# A nanobody on the helical face of bacteriohemerythrin

The surface covered here is a patch of helices on bacteriohemerythrin from Maridesulfovibrio, a member of a family of oxygen-binding iron proteins. Greasy I, L and V side chains share this patch with aromatic Y, polar N and Q, and charged K, D and E. A binder therefore has to fill greasy surface while answering the charges around it. The binder is a nanobody, a single antibody domain that makes contact mainly through three loops, CDR1, CDR2 and CDR3.

Everything said below about structure or binding was computed, not measured in an experiment.

Target sequence: MYRIKWNDKYSTGNVEIDKQHMQLFEIFNEYLAEKKKRSSLKYLILSIDLLGYCQEHFKTEEQLMLSANYPFFEEHKSEHANIYAAVENLVNKVYNGDSIDDVAADEFLFSWVEQHIVKKDCDVIEWINNGRI

Starting nanobody sequence: QVKLQESGGGLVQPGGSLRLSCASSVPINSNDVLGWYRQAPGKQRELVAGIAHNGETDYADSVKGRFTISRDDAKNTVFLQMNSLTTEDTAVYYCNAYDFLIPGRRYYWGQGTQVTVSS

Structure prediction before any mutation:
Amino acid sequence: MYRIKWNDKYSTGNVEIDKQHMQLFEIFNEYLAEKKKRSSLKYLILSIDLLGYCQEHFKTEEQLMLSANYPFFEEHKSEHANIYAAVENLVNKVYNGDSIDDVAADEFLFSWVEQHIVKKDCDVIEWINNGRI
Amino acid sequence: QVKLQESGGGLVQPGGSLRLSCASSVPINSNDVLGWYRQAPGKQRELVAGIAHNGETDYADSVKGRFTISRDDAKNTVFLQMNSLTTEDTAVYYCNAYDFLIPGRRYYWGQGTQVTVSS
Repeated sequence: MYRIKWNDKYSTGNVEIDKQHMQLFEIFNEYLAEKKKRSSLKYLILSIDLLGYCQEHFKTEEQLMLSANYPFFEEHKSEHANIYAAVENLVNKVYNGDSIDDVAADEFLFSWVEQHIVKKDCDVIEWINNGRI
Repeated sequence: QVKLQESGGGLVQPGGSLRLSCASSVPINSNDVLGWYRQAPGKQRELVAGIAHNGETDYADSVKGRFTISRDDAKNTVFLQMNSLTTEDTAVYYCNAYDFLIPGRRYYWGQGTQVTVSS
């Protein structure tokens, strides 16, 4: 089972965004630990919490991008929408008791961390720090 | 729009009991998961107890055996019975509903009710 540990490579340099990413990692790790228990209400509630928390987190990032006039806002927002839809689909599968491809779900969460958080979110903060001058 | 209204909070001594209620402006039988969360000052909001449409429940380890969640669909109300309270239970308590049937209106919070446990 994959566990995500925070370290400095994940830091965007923005205190609030980094705090929210650390909170998301805690939710990811608890979700990954609970998925072994298939059919538990706790597993369903954690999947719902993941959905609600990512919605709040994406709202924070999108507001930051809008206030800074980030030029790639629409592309970044579109990626948020795709991630949200994937998490929503996971919640629906957990709720319905549908089969979940554990490998695909783990790959999705890893890609979210490595491709979105490490790369895309850092790009936003770097542009703001350099482009606001 | 869905409106959730918490009540029953207040000041209580350690070892005491409170019963929280959360009234919904719409039928709660359209909500497949209802929950109580709490947030102490300076901390993240955390799950306390959850209840599914089928009556299945789950509890945070810190409240197991002391708290009981229940729902009364005829009264559009979810309850949290809190016994053997300690100062660690001091927080604002929120009810929450997740509804799989209404896209875009799936996730609802109440405004919260304060619970203070102090001698």

Residues are numbered sequentially along each chain, not by an antibody scheme.

In the starting model, CDR3 covered much of the greasy surface. The binder's Y98 lay against the target's I48, L51 and V91, F100 against V91 and Y95, and Y107 against I48 and G52. Next to them, R106 formed a salt bridge with the target's E88. In CDR2, E56 hydrogen-bonded to the backbone of L41, and D58 touched L41 and K42. V33 in CDR1 met I48, while the framework supplied Y37, bonded to D49, and L47, against I45.

Each step below changed the parent, meaning the best design so far. Before reading each outcome, try to predict it from the chemistry.

## Step 1: R106P + Y107M

Both mutations fell in CDR3 of the starting design. R106 paired its positive charge with the target's E88, and Y107 covered I48 and G52.

The result was a predicted loss, so the parent stayed. The model no longer placed the binder reliably, and no new contacts can be read from it. P has no charge to offer E88, which may have contributed, but the two mutations were not separated.

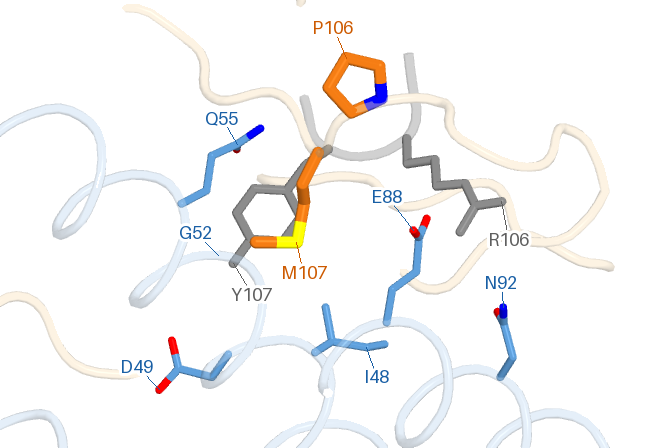
Y107M and R106P, with the old side chains in gray, the new ones in orange and target residues including I48, G52 and E88 in blue. The close-ups each come from a single predicted structure, whose polar contacts are dashed; the description keeps to bonds found in a majority of the models.

## Step 2: E56S + Y98P

In the same parent, E56 of CDR2 held the backbone of the target's L41 through its side chain. Y98 of CDR3 lay against I48, L51 and V91.

This was a large predicted loss, and neither mutation was kept. The binding position became uncertain. P lacks the aromatic ring of Y, so the greasy trio probably lost cover, though E56S may have added to the damage.

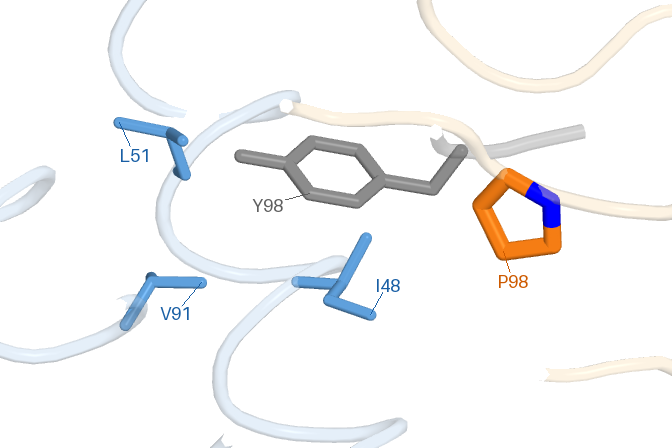
Y98P beside the target's I48, L51 and V91.

## Step 3: G50M + D58Q + Y98D

Two of these mutations were in CDR2, where G50 lightly touched the target's L41 and I45 and D58 met L41 and K42. The third replaced Y98, the CDR3 residue over I48, L51 and V91.

The model returned a large predicted loss, and the parent was unchanged. No dependable set of new contacts emerged. A likely contributor is Y98D, which would put a negative charge against greasy side chains.

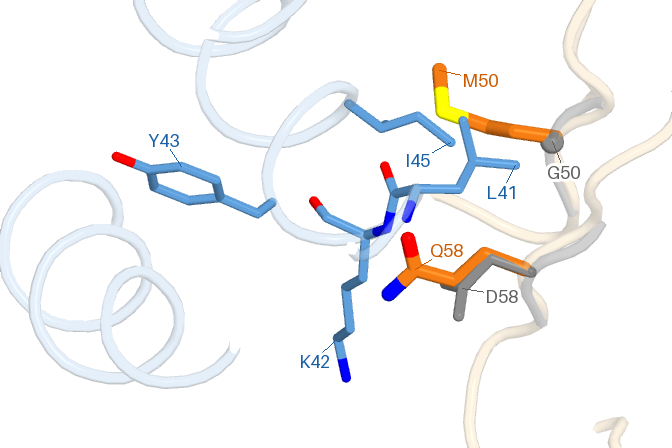
D58Q and G50M, laid onto the earlier design's pose, near the target's L41, K42, Y43 and I45.

## Step 4: A52I + D58Q + Y98V

A52 in CDR2 had only slight contact with the target's L41. D58 touched L41 and K42, and Y98 again covered I48, L51 and V91.

Again the predicted loss was large, and the parent stood. The new residues could not be placed with confidence. V is greasy but much smaller than Y and has no ring, so it may have left part of the patch uncovered. The triple change does not isolate that effect.

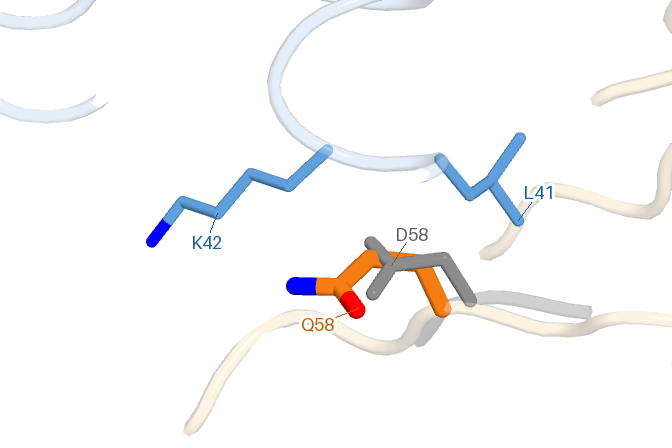
D58Q near the target's L41 and K42.

## Step 5: Y98H + Y107H

Here two CDR3 tyrosines became histidines. In the parent, Y98 met the target's I48, L51 and V91, and Y107 met I48 and G52.

A large predicted loss followed, and both tyrosines were retained. The modelled interface was too uncertain to interpret in detail. H keeps an aromatic ring, but it is smaller and more polar than Y, probably a poorer match for greasy neighbors.

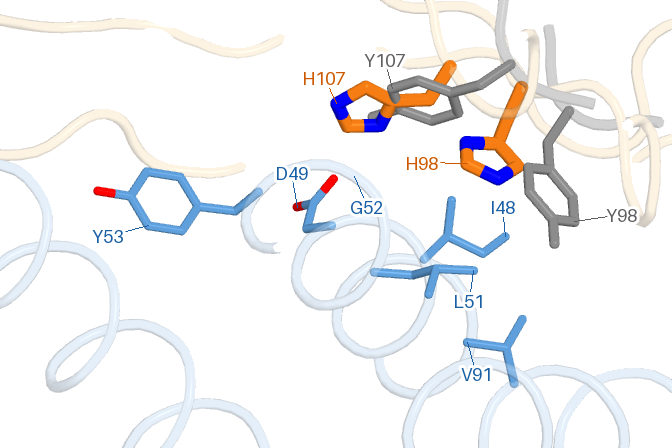
Y107H and Y98H, with target residues including I48, L51, G52 and V91.

## Step 6: D32E + G50S + Y98W

D32 in CDR1 had no steady contact with the target. G50 lightly touched L41 and I45, while Y98 packed against I48, L51 and V91.

The step brought a predicted loss, and the parent was kept. The binder's placement was again unreliable. W is aromatic but bulkier than Y, so it may not have fitted the same space. The other two mutations leave this open.

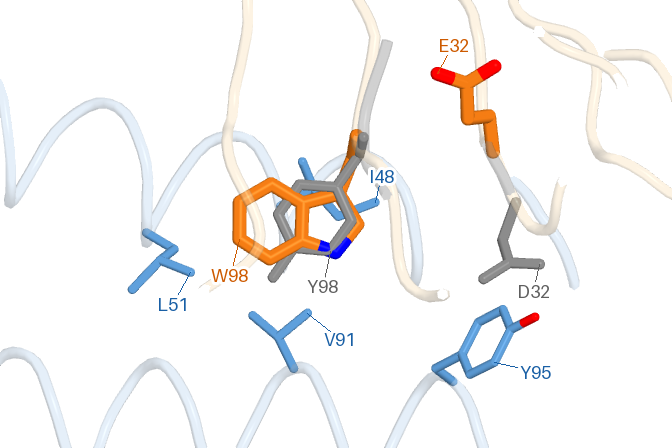
Y98W and D32E, with the target's I48, L51, V91 and Y95.

## Step 7: D32Q + G50S + D58T

This step left CDR3 alone. D32 made no steady target contact, G50 came close to L41 and I45, and D58 touched L41 and K42.

It too gave a predicted loss, and nothing was carried forward. With no trustworthy new contacts, the cause remains unclear. One possibility is that S added bulk where G had no side chain.

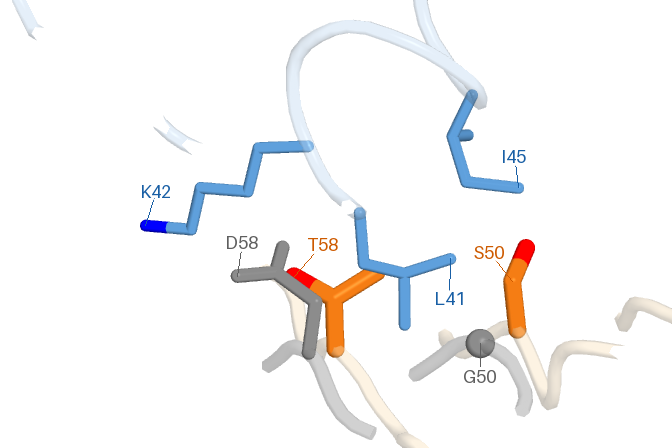
D58T and G50S near the target's L41, K42 and I45.

## Step 8: F100L + Y107D

Both mutations were in CDR3. F100 lay against the target's V91 and Y95, and Y107 against I48 and G52.

The outcome was a predicted loss, leaving the parent in place. The model did not settle on a clear interface. Y107D would set a negative charge beside greasy I48, a plausible cost, but the share due to F100L is unknown.

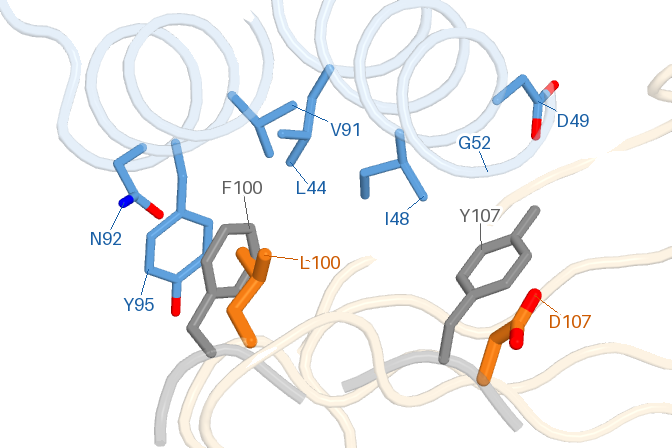
F100L and Y107D, with target residues including I48, G52, V91 and Y95.

## Step 9: E56H + T57I

These neighbors sit in CDR2. The E56 side chain bonded to the backbone of the target's L41 and also packed against that residue; T57 made only slight contact with it.

The prediction was a large loss, so E56 and T57 stayed. No firm contacts could be assigned to the new pair. H differs from E in both shape and charge, and may not have preserved the hold on L41.

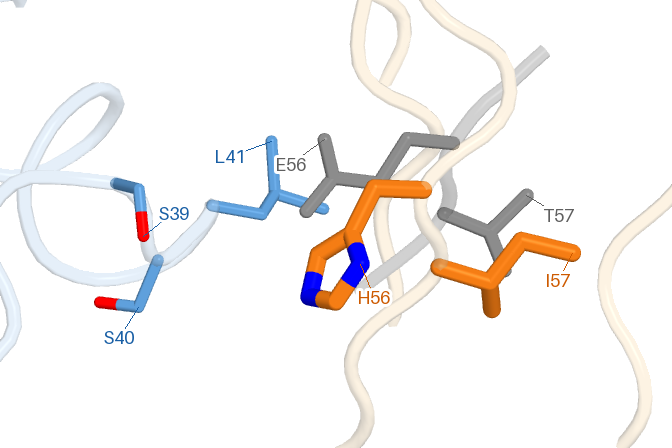
E56H and T57I near the target's S39, S40 and L41.

## Step 10: G50D + A52M + Y98L

G50 and A52 both lay close to the target's L41, with G50 also near I45. Y98 covered I48, L51 and V91.

This combination produced a large predicted loss, and the parent remained. Its pose could not be trusted. L is greasy but has no aromatic ring, so greasiness alone may not be enough at position 98. The two CDR2 mutations could also have done harm.

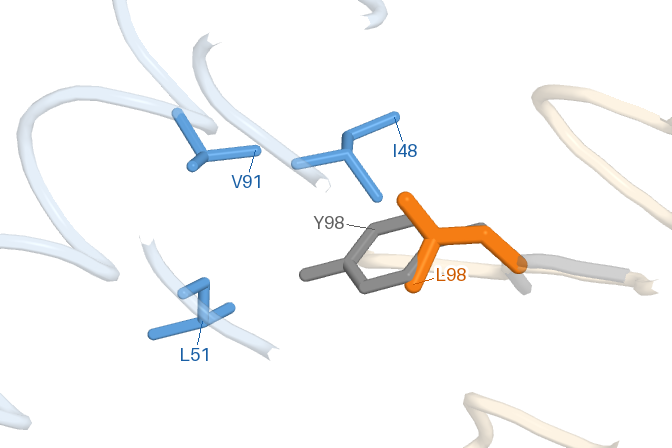
Y98L, laid onto the earlier design's pose, beside the target's I48, L51 and V91.

## Step 11: Y98F + R106K

Y98 packed against the target's I48, L51 and V91, and R106 made its salt bridge with E88. Both mutations were conservative: F is Y without its hydroxyl, and K is positively charged like R.

There was no clear predicted change, so the parent was retained and neither mutation was carried forward. F98 met the same three greasy residues, and K106 kept the salt bridge. Preserving the ring and the charge probably explains the even result.

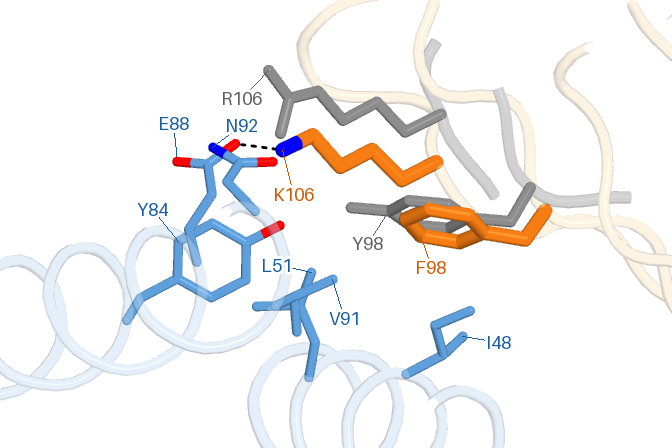
Y98F and R106K, with target residues including I48, L51, E88 and V91.

## Step 12: G50E + Y107G

The parent was still the starting design. Its G50 lightly touched the target's L41 and I45, and its Y107 covered I48 and G52.

A large predicted loss resulted, and the parent held. The new interface was not resolved with confidence. G has no side chain to replace the contacts of Y107, a likely part of the problem, though G50E was not tested separately.

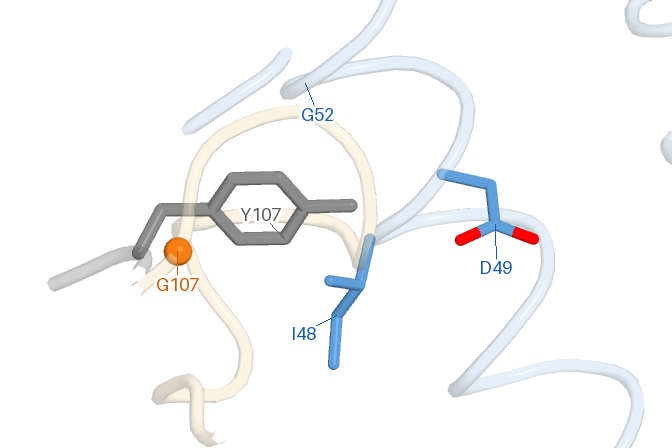
Y107G, laid onto the earlier design's pose, near the target's I48, D49 and G52.

## Step 13: A52S + E56Y

Both CDR2 residues were near the target's L41. A52 barely reached it, while E56 packed against it and bonded to its backbone.

Once more there was a large predicted loss, and the parent was unchanged. The model offered no secure placement. Y is bulkier than E and uncharged, so it probably could not take over the role of E56.

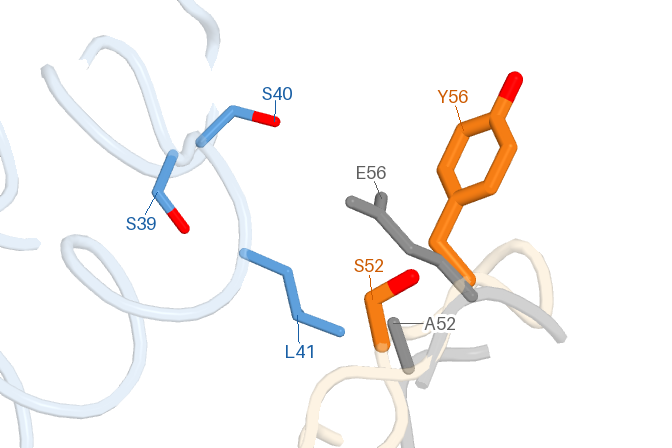
E56Y and A52S near the target's S39, S40 and L41.

## Step 14: D58A + R105N + Y107M

D58 touched the target's L41 and K42, R105 in CDR3 had no steady target contact, and Y107 packed against I48 and G52.

This was a predicted gain, and all three mutations entered the new parent. A58 and M107 kept the contacts of the residues they replaced, while N105 still had no steady contact. Nearby, the backbone of Y59 gained a hydrogen bond to K42, and D61 gained a salt bridge with it. That pairing of opposite charges may have helped, but credit cannot be divided among the mutations. M107 was also present in step 1, so M at this position is not harmful in every combination.

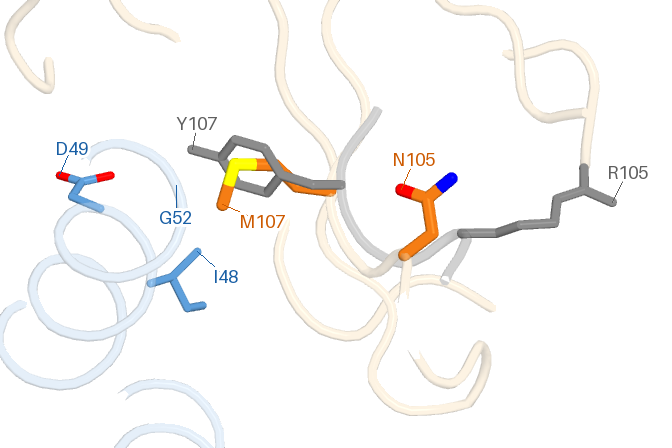
Y107M and R105N, with the target's I48, D49 and G52.

## Step 15: H53G + Y98F

Starting from the step 14 design, this step changed H53, a CDR2 residue without steady target contact, and Y98, which covered I48, L51 and V91.

The model showed a further predicted gain, and both mutations were kept. F98 preserved all three contacts. N105, already in the parent, now hydrogen-bonded to the target's E88 through both backbone and side chain, and to N92. V33 lost its contact with I45. Polar N suits these polar partners, but the contacts do not show why the bonds appeared at this step.

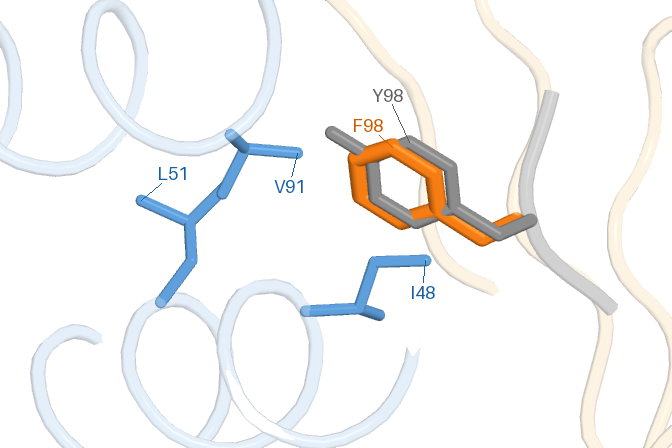
Y98F beside the target's I48, L51 and V91.

## Step 16: D32T + P103S

The parent now carried the mutations of steps 14 and 15. Neither D32 in CDR1 nor P103 in CDR3 had a steady contact with the target.

The pair gave a predicted gain and became part of the parent. T32 and S103 still made no steady contact themselves, but neighboring N31 gained a hydrogen bond to the target's Y95. Any benefit would have to be indirect, and the contacts do not reveal which mutation mattered.

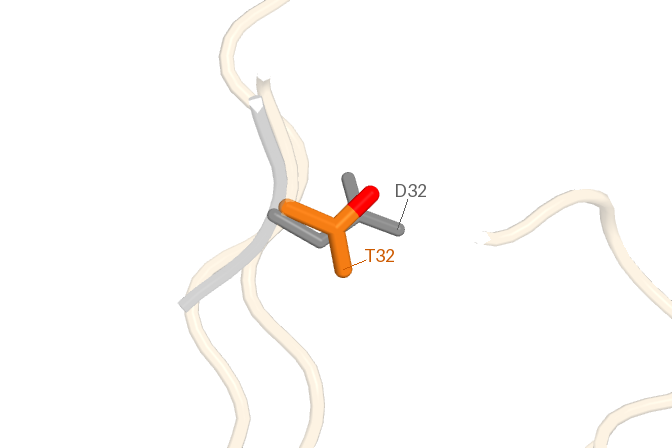
D32T, at a site with no target residue close enough to be drawn.

## Step 17: A52D + F100T

In this parent, A52 packed against the target's L41, and F100 covered I48, V91 and Y95.

The outcome was a large predicted loss, and neither mutation was accepted. D52 still met L41, but T100 kept only Y95, losing I48 and V91. The binder's unchanged E56 also lost its bond to the backbone of L41. T is smaller and less greasy than F, which probably accounts for some of the lost cover.

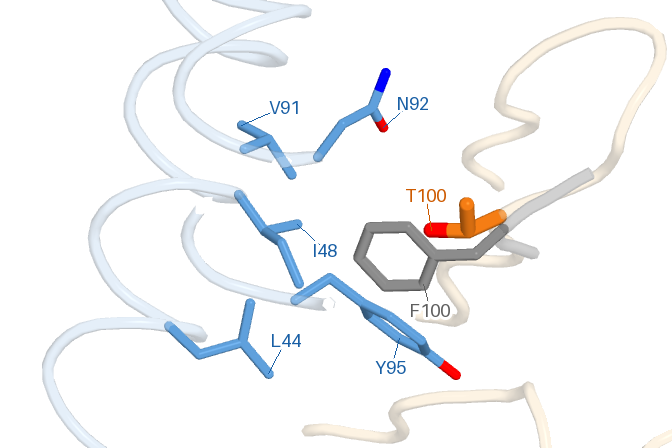
F100T, with the target's L44, I48, V91, N92 and Y95.

## The best design

The best design was the parent left by step 16. It carried D32T, H53G, D58A, Y98F, P103S, R105N and Y107M, and together these gave a large predicted gain over the start.

Final nanobody sequence: QVKLQESGGGLVQPGGSLRLSCASSVPINSNTVLGWYRQAPGKQRELVAGIAGNGETAYADSVKGRFTISRDDAKNTVFLQMNSLTTEDTAVYYCNAFDFLISGNRMYWGQGTQVTVSS

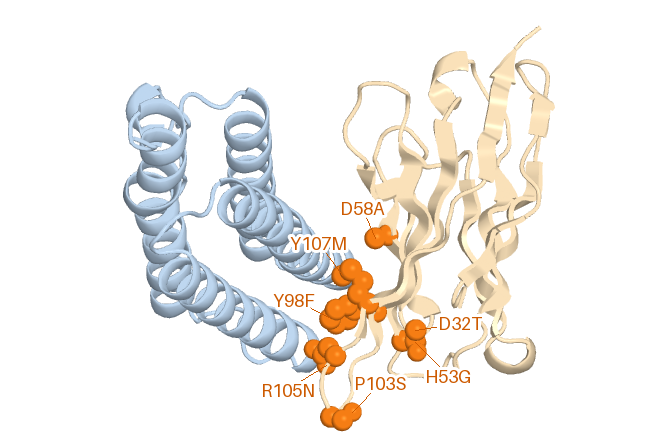
The whole final complex, with the target in pale blue, the binder in pale orange and the side chains that differ from the start as orange spheres.

## What this target wants from a binder

The predictions favor a greasy CDR3 over the target's I48, L51, V91 and Y95. Position 98 wants a ring of the right size and character: F and Y both served, while P, D, V, H, L and W all appeared in losing combinations. Position 100 favors F, since L and T each came with a loss. Position 107 accepts Y or M, whereas H, D and G fared badly. Most of these mutations had partners, so their separate costs remain uncertain.

Around that patch, the predictions favor matched polarity and charge. A positive residue at 106 can pair with E88, and N at 105 can bond to E88 and N92. In CDR2, E56 is best left alone: S, H and Y all accompanied large losses. D61 can pair with K42, and A58 was compatible with that arrangement, though Q and T at 58 occurred only in losing sets.

Small residues are the safer choice at 50 and 52. Every replacement of G50 or A52 came with a loss, always alongside other mutations. Finally, gains also accompanied changes at 32, 53 and 103, which made no steady contact, so a contact map alone does not explain everything. The main things to avoid are charge against the greasy patch, lost ring cover at 98 and 100, and disturbance of the hold on L41.